The target is a bacterial DUF6817 domain-containing protein.

Target sequence: MEARPILSAASGPLTTLLHHLGAAGVTHSGRTLLEHLAGTAALLRQWGCSEHVAAAGMYHSIYGTNAFSFACQSPQLREEIVAAIGREAEHLVYLFAISHRPSAWLTAFHEGSVVSRLDGSRHPVTGEQLRELIAIECANLVEQGAVAGFVEALLKLPASHRQALISAEVHEGIIQLTEERTK

Starting binder: SDEDLSPEERAERRRQQYEQVGLLLRSFIAAAEQGDPERVERLERLLLRAAEGDEALRALIREAVAEIKQ

Predicted complex (target, then binder):
Amino acid sequence: MEARPILSAASGPLTTLLHHLGAAGVTHSGRTLLEHLAGTAALLRQWGCSEHVAAAGMYHSIYGTNAFSFACQSPQLREEIVAAIGREAEHLVYLFAISHRPSAWLTAFHEGSVVSRLDGSRHPVTGEQLRELIAIECANLVEQGAVAGFVEALLKLPASHRQALISAEVHEGIIQLTEERTK
Amino acid sequence: SDEDLSPEERAERRRQQYEQVGLLLRSFIAAAEQGDPERVERLERLLLRAAEGDEALRALIREAVAEIKQ
């Protein structure tokens, strides 16, 4: 049976919708939102992150404003997102969404938890989850060329401190990409 | 409340809404290509929820979903 990708066969309504979304979603760089989200996930895969981390990178803003922002507190909505992307990915997306970023990652490193910006509740974060959250933050920022600030500060840390926050593969990936852009 | 938002704030909310719809649409298409009818159904509901309050966008989503399901 020959595969027929939906996007390559698209006409009419799907093309109209994609055009409508693209016209409204073009960023300062001229990139579409889909290119940014797919690029974030692709960087995470290139950096050796697991598929659930890449999925979390792709979905990292799903609990933003509008219909989903207050639904972060709805177990029913969260379970629908879990069904779409997996429980491990959704958990990272949820922690990412409720955190005051990027300052929450320093707090999580010292305290083993993040504090929800929504209601002040405390949510435990393992060292592995923290590294995954920081990788997602870095991929999101690096994909947009926004390396000044958090990413730059992370790269300037001594190796002993940095190794607790990102893997060697993530660190190498960031360095390689930022050196390519500096040329 | 939404009725007190500045024009800039309203534009930013619309951009975020459209980002969410685009993300869910990509996942919907992937689920449809994989032949996963349970995920297709859930993603359709999430697409329409993401477009809540924008009837023109909801109509476009319904038409695109109908095309993809054919």

All structures and binding effects here are computed predictions, not experimental measurements.

## Design 1: E19->Q

E19->Q is predicted to be harmless, and the starting binder remains the incumbent, the best design so far. On binder helix 1, glutamine leans against target L33 as glutamate does, which suggests that the negative charge matters little.

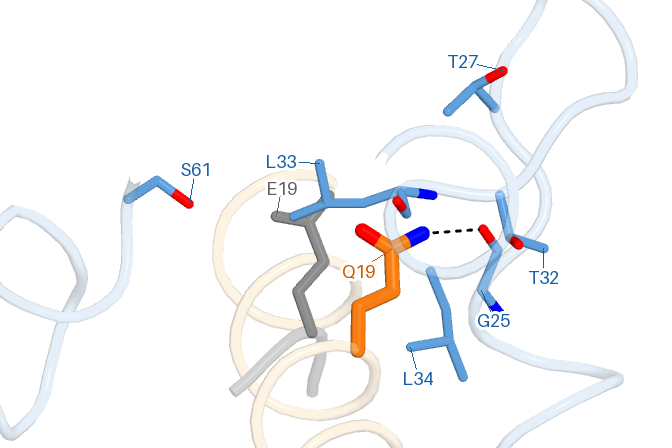
E19->Q near target T32, L33 and L34, with the old side chain gray, the new one orange and target residues blue. Here and below, any dashes link polar atoms that lie close in one sampled model; a bond that most other predictions lack is treated as absent in the text.

## Design 2: I68->F

The helix 3 swap I68->F is predicted to bind worse and is dropped. Isoleucine touches target I6 and L14, while phenylalanine reaches only L14. Binder E33 also loses its hydrogen bond to the target I6 backbone, so the rigid ring may fit this corner poorly.

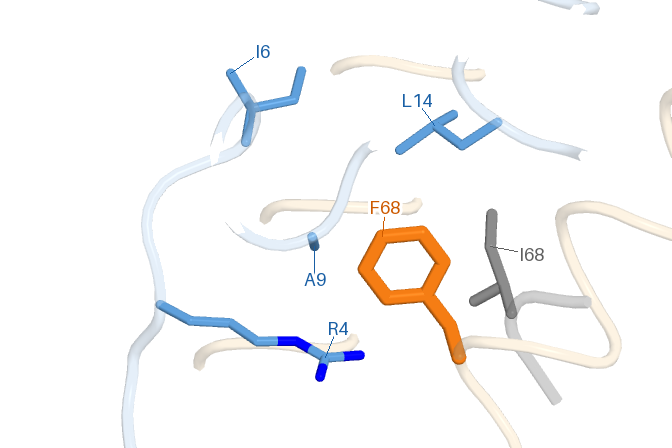
I68->F beside target I6 and L14.

## Design 3: R42->H

R42->H, on helix 2, is predicted to be harmful, so the incumbent stands. Arginine lies against target A83, whereas histidine meets target E80 instead. Leaving the small nonpolar alanine for an acidic neighbor may be a poor trade.

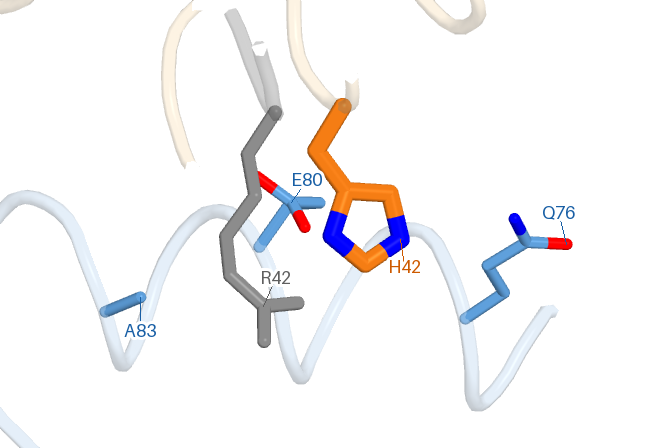
R42->H with target Q76, E80 and A83.

## Design 4: E33->L/E63->F

E33->L/E63->F is predicted to be highly damaging, and neither swap is kept. In the incumbent, E33 on helix 1 hydrogen-bonds to the target I6 backbone, and E63 on helix 3 rests against target P13. Leucine cannot make that bond, but the variant has no reliable placement on the target, and the two effects cannot be separated.

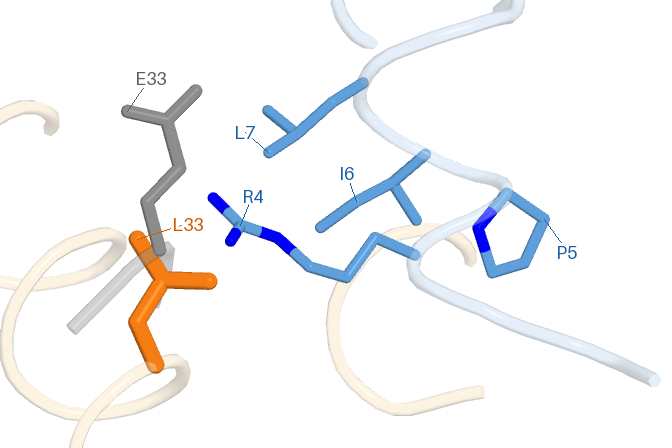
E33->L near target P5, I6 and L7.

## Design 5: R26->H

With R26->H, the design is predicted to bind better and becomes the incumbent. This helix 1 position exchanges contact with target L34 for target M58, and binder L43 now reaches target A84. A compact, mostly uncharged ring may suit these nonpolar surroundings better than arginine.

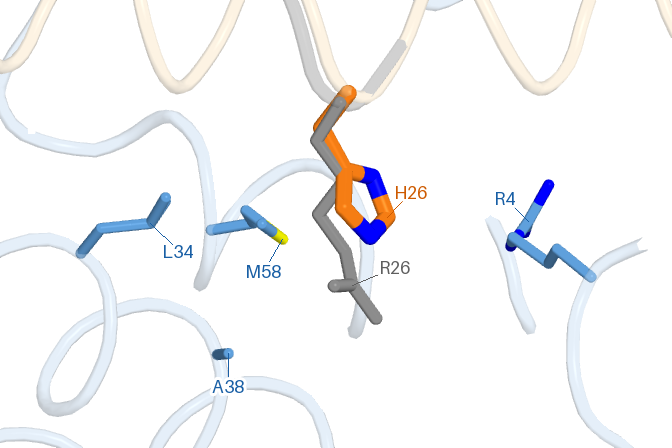
R26->H among target R4, L34 and M58.

## Design 6: E33->W

E33->W is predicted to destabilize the complex severely and is discarded. Glutamate touches target P5 and I6 and bonds to the I6 backbone, whereas the tryptophan variant cannot be placed with any certainty. This swap isolates position 33, although the cause could be the missing hydrogen-bond acceptor, the added bulk or both.

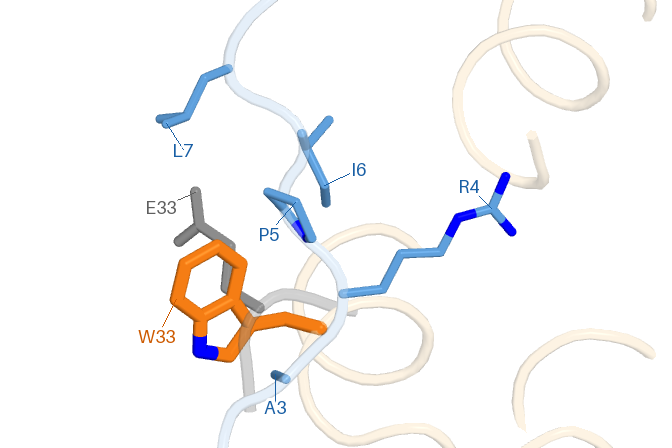
E33->W beside target R4, P5 and I6.

## Design 7: Q16->H/H26->W

The helix 1 pair Q16->H/H26->W is predicted to be tolerated, without displacing the incumbent. Position 16 moves from target T65 to G64, and tryptophan retains target M58 while adding R4. Binder R39 gains a salt bridge to target E80, but binder Q20 and L24 lose target F68. Gains and losses may cancel.

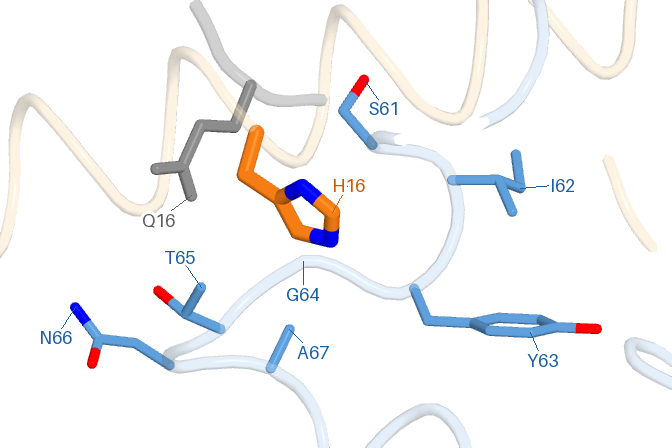
Q16->H near target G64, T65 and N66.

## Design 8: Q20->L/G22->S

Q20->L/G22->S is predicted to be advantageous, and both helix 1 swaps carry forward. Leucine keeps glutamine's contacts with target I62 and F68 and adds T65, a plausible fit for a hydrophobic side chain. Serine, like glycine, only grazes target L21 and L34, though it may steady the helix. Neither swap can be credited alone.

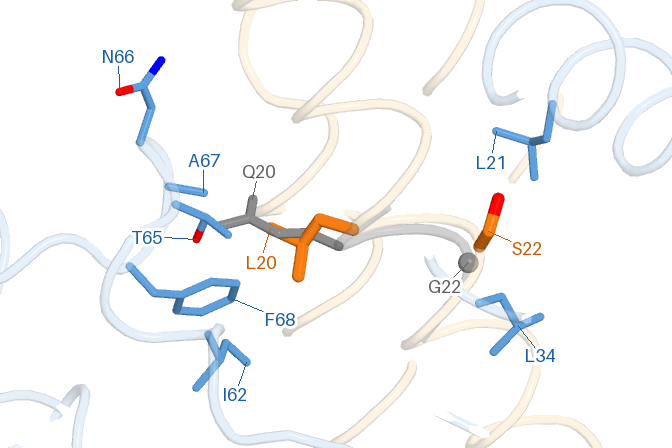
Q20->L/G22->S with target L21, L34, I62, T65 and F68.

## Design 9: L43->F

L43->F is predicted to stabilize the complex, giving a new incumbent. From helix 2, leucine reaches only target A84, while phenylalanine spans Y59, A84 and I85. The larger ring probably fills this hydrophobic patch more completely, even though binder L24 loses touch with target Y59.

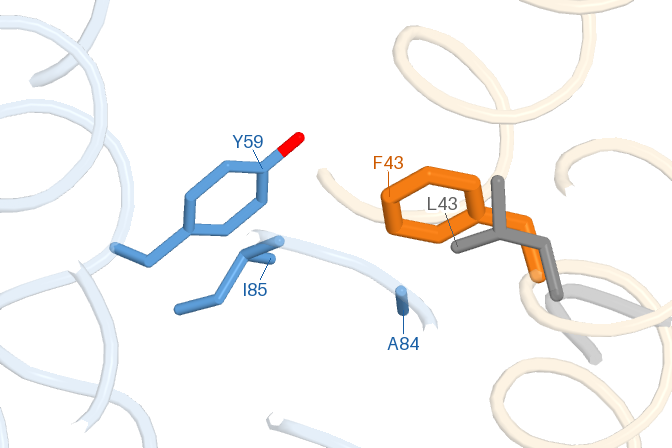
L43->F against target Y59, A84 and I85.

## Design 10: E19->M

E19->M is predicted to bind worse and is not retained. Methionine meets target L33 just as glutamate does, so the local contact does not explain the result. Elsewhere, binder L23, L24 and F43 lose target L37, F68 and Y59, respectively. Since glutamine is tolerated, polarity may matter more than charge here.

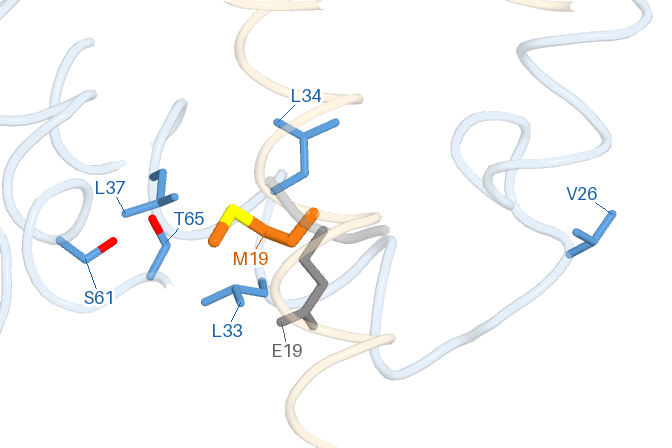
E19->M near target L33, L34 and L37.

## Design 11: L25->H/S27->N

On helix 1, L25->H/S27->N is predicted to be very harmful, leaving the incumbent in place. Leucine lies against target L14 and L17. Histidine keeps L14, loses L17, adds L18 and hydrogen-bonds to T15, while asparagine preserves serine's bond to target Y59. The binder shifts, and its Y18 loses target H20 and A24. A polar ring among leucines may be responsible, but that swap is not isolated.

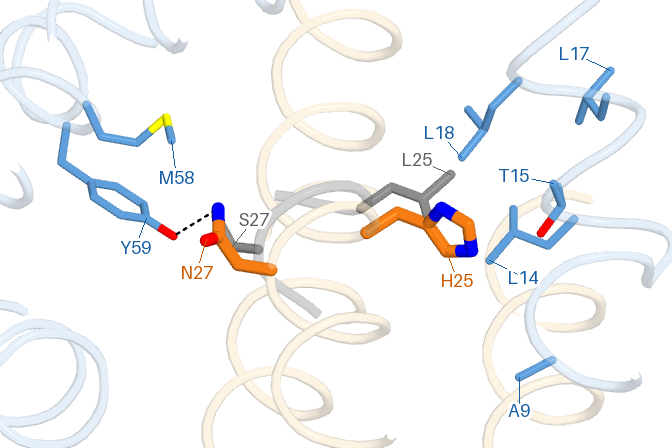
L25->H/S27->N with target L14, T15, L17, L18 and Y59.

## Design 12: Y18->R/L20->Q/F43->I/A64->V

Y18->R/L20->Q/F43->I/A64->V is predicted to bind far worse, and all four swaps are dropped. On helix 1, arginine lacks tyrosine's hydrogen bond to target H20, and glutamine gives up target F68. Isoleucine loses the target Y59, A84 and I85 patch and merely brushes E80. Valine, on helix 3, adds target P13 to L14 and L17. The losses probably add up, though their shares are unknown.

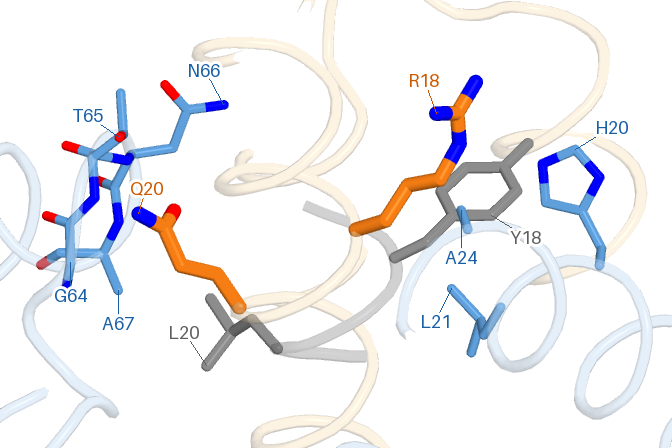
L20->Q and Y18->R near target H20, L21, A24 and T65.

## Design 13: F43->M/R49->Y

The helix 2 pair F43->M/R49->Y is predicted to be strongly damaging, so the incumbent stays. Methionine holds target A84 but loses Y59 and I85. Tyrosine keeps target F68 and L77 and bonds to the A67 backbone, but forfeits arginine's salt bridge with E80. Either the missing ring at 43 or the missing charge at 49 could contribute.

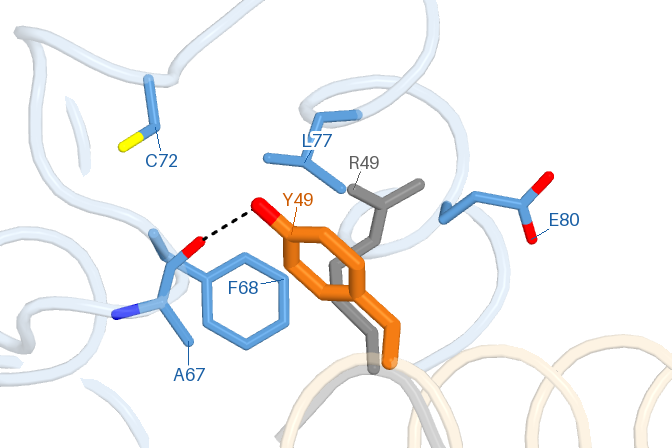
R49->Y among target A67, F68, L77 and E80.

## Design 14: S27->G/E41->D/R42->A/L60->K

S27->G/E41->D/R42->A/L60->K is predicted to be helpful and takes over as the incumbent. Glycine gives up serine's hydrogen bond to target Y59, and neither acid at 41 touches the target consistently. Alanine keeps arginine's contacts with target A83 and A84, and lysine on helix 3 meets target H20 as leucine does.

These contacts do not explain the gain. Small side chains may let the helices settle, since binder L25, H26 and L46 pick up target L18, M58 and E80, respectively, although binder F43 loses target I85.

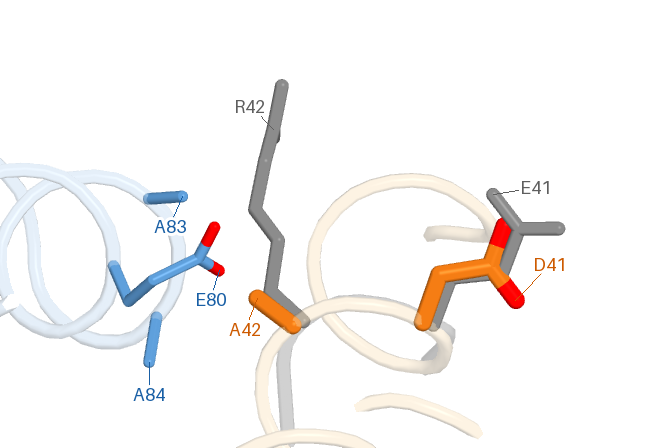
R42->A and E41->D near target E80, A83 and A84.

## Design 15: E67->V

E67->V is predicted to be neutral, and the incumbent is unchanged. This helix 3 position still touches target P13 but no longer hydrogen-bonds to the target L14 backbone. That bond appears dispensable, perhaps because water can replace it.

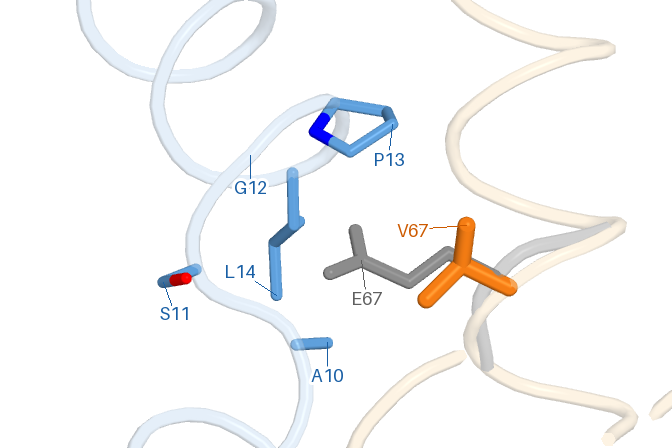
E67->V beside target G12, P13 and L14.

## Design 16: Y18->L/L25->K/R39->K/L46->K

Y18->L/L25->K/R39->K/L46->K is predicted to destabilize the complex greatly and is set aside. Its bound position is too uncertain to read new contacts. In the incumbent, Y18 bonds to target H20 and R39 to the target A84 backbone, while L25 meets target L14, L17 and L18, and L46 meets target F68, E80 and I81. Burying lysines in largely hydrophobic sites is a plausible cause, but no swap is isolated.

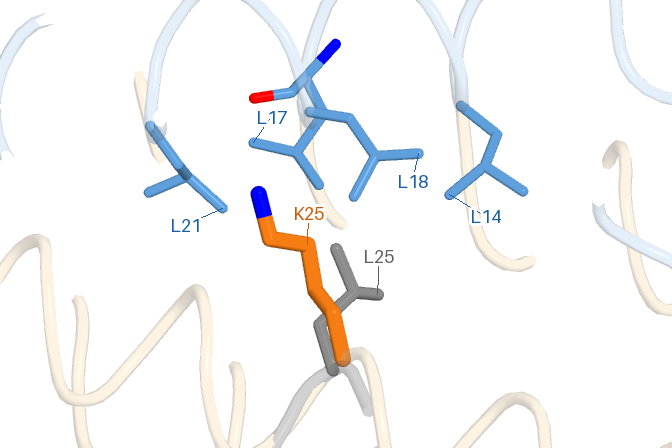
L25->K, overlaid on the incumbent's pose, with target L14, L17, L18 and L21.

## The final binder

Design 14 is the best overall and is predicted to bind far better than the start, with a confidently modelled interface. It carries Q20->L/G22->S/R26->H/S27->G/E41->D/R42->A/L43->F/L60->K.

Final binder: SDEDLSPEERAERRRQQYELVSLLLHGFIAAAEQGDPERVDAFERLLLRAAEGDEALRAKIREAVAEIKQ

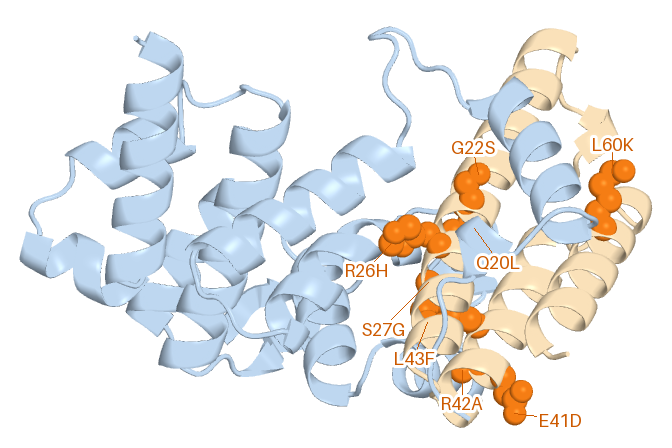
The final complex, with the target pale blue, the binder pale orange and side chains that differ from the start as orange spheres.

## What the target wants

The predictions favor a hydrophobic center. Binder L20, L24 and L46 gather around target F68, and binder L23 meets target L37, M58 and Y59. Binder L25, I29, A64 and I68 together cover target I6, L14, L17 and L18. Single swaps support phenylalanine over leucine at 43, histidine over arginine at 26, and isoleucine over phenylalanine at 68.

Around this center, the favored design has polar partners. Binder Y18 bonds to target H20, and binder E33, R39 and R49 bond to the target backbone at I6, A84 and A67, while binder R45 pairs with target E80. Of these, only E33 is tested alone. Position 19 accepts glutamate or glutamine, 67 tolerates valine, and alanine suffices at 42 in the final combination.

The predictions argue against tryptophan at 33, methionine at 19 and histidine at 42. Less directly, because the evidence comes from combined swaps, they discourage polar or charged side chains at 25 and 46 and the removal of the aromatic rings at 18 and 43.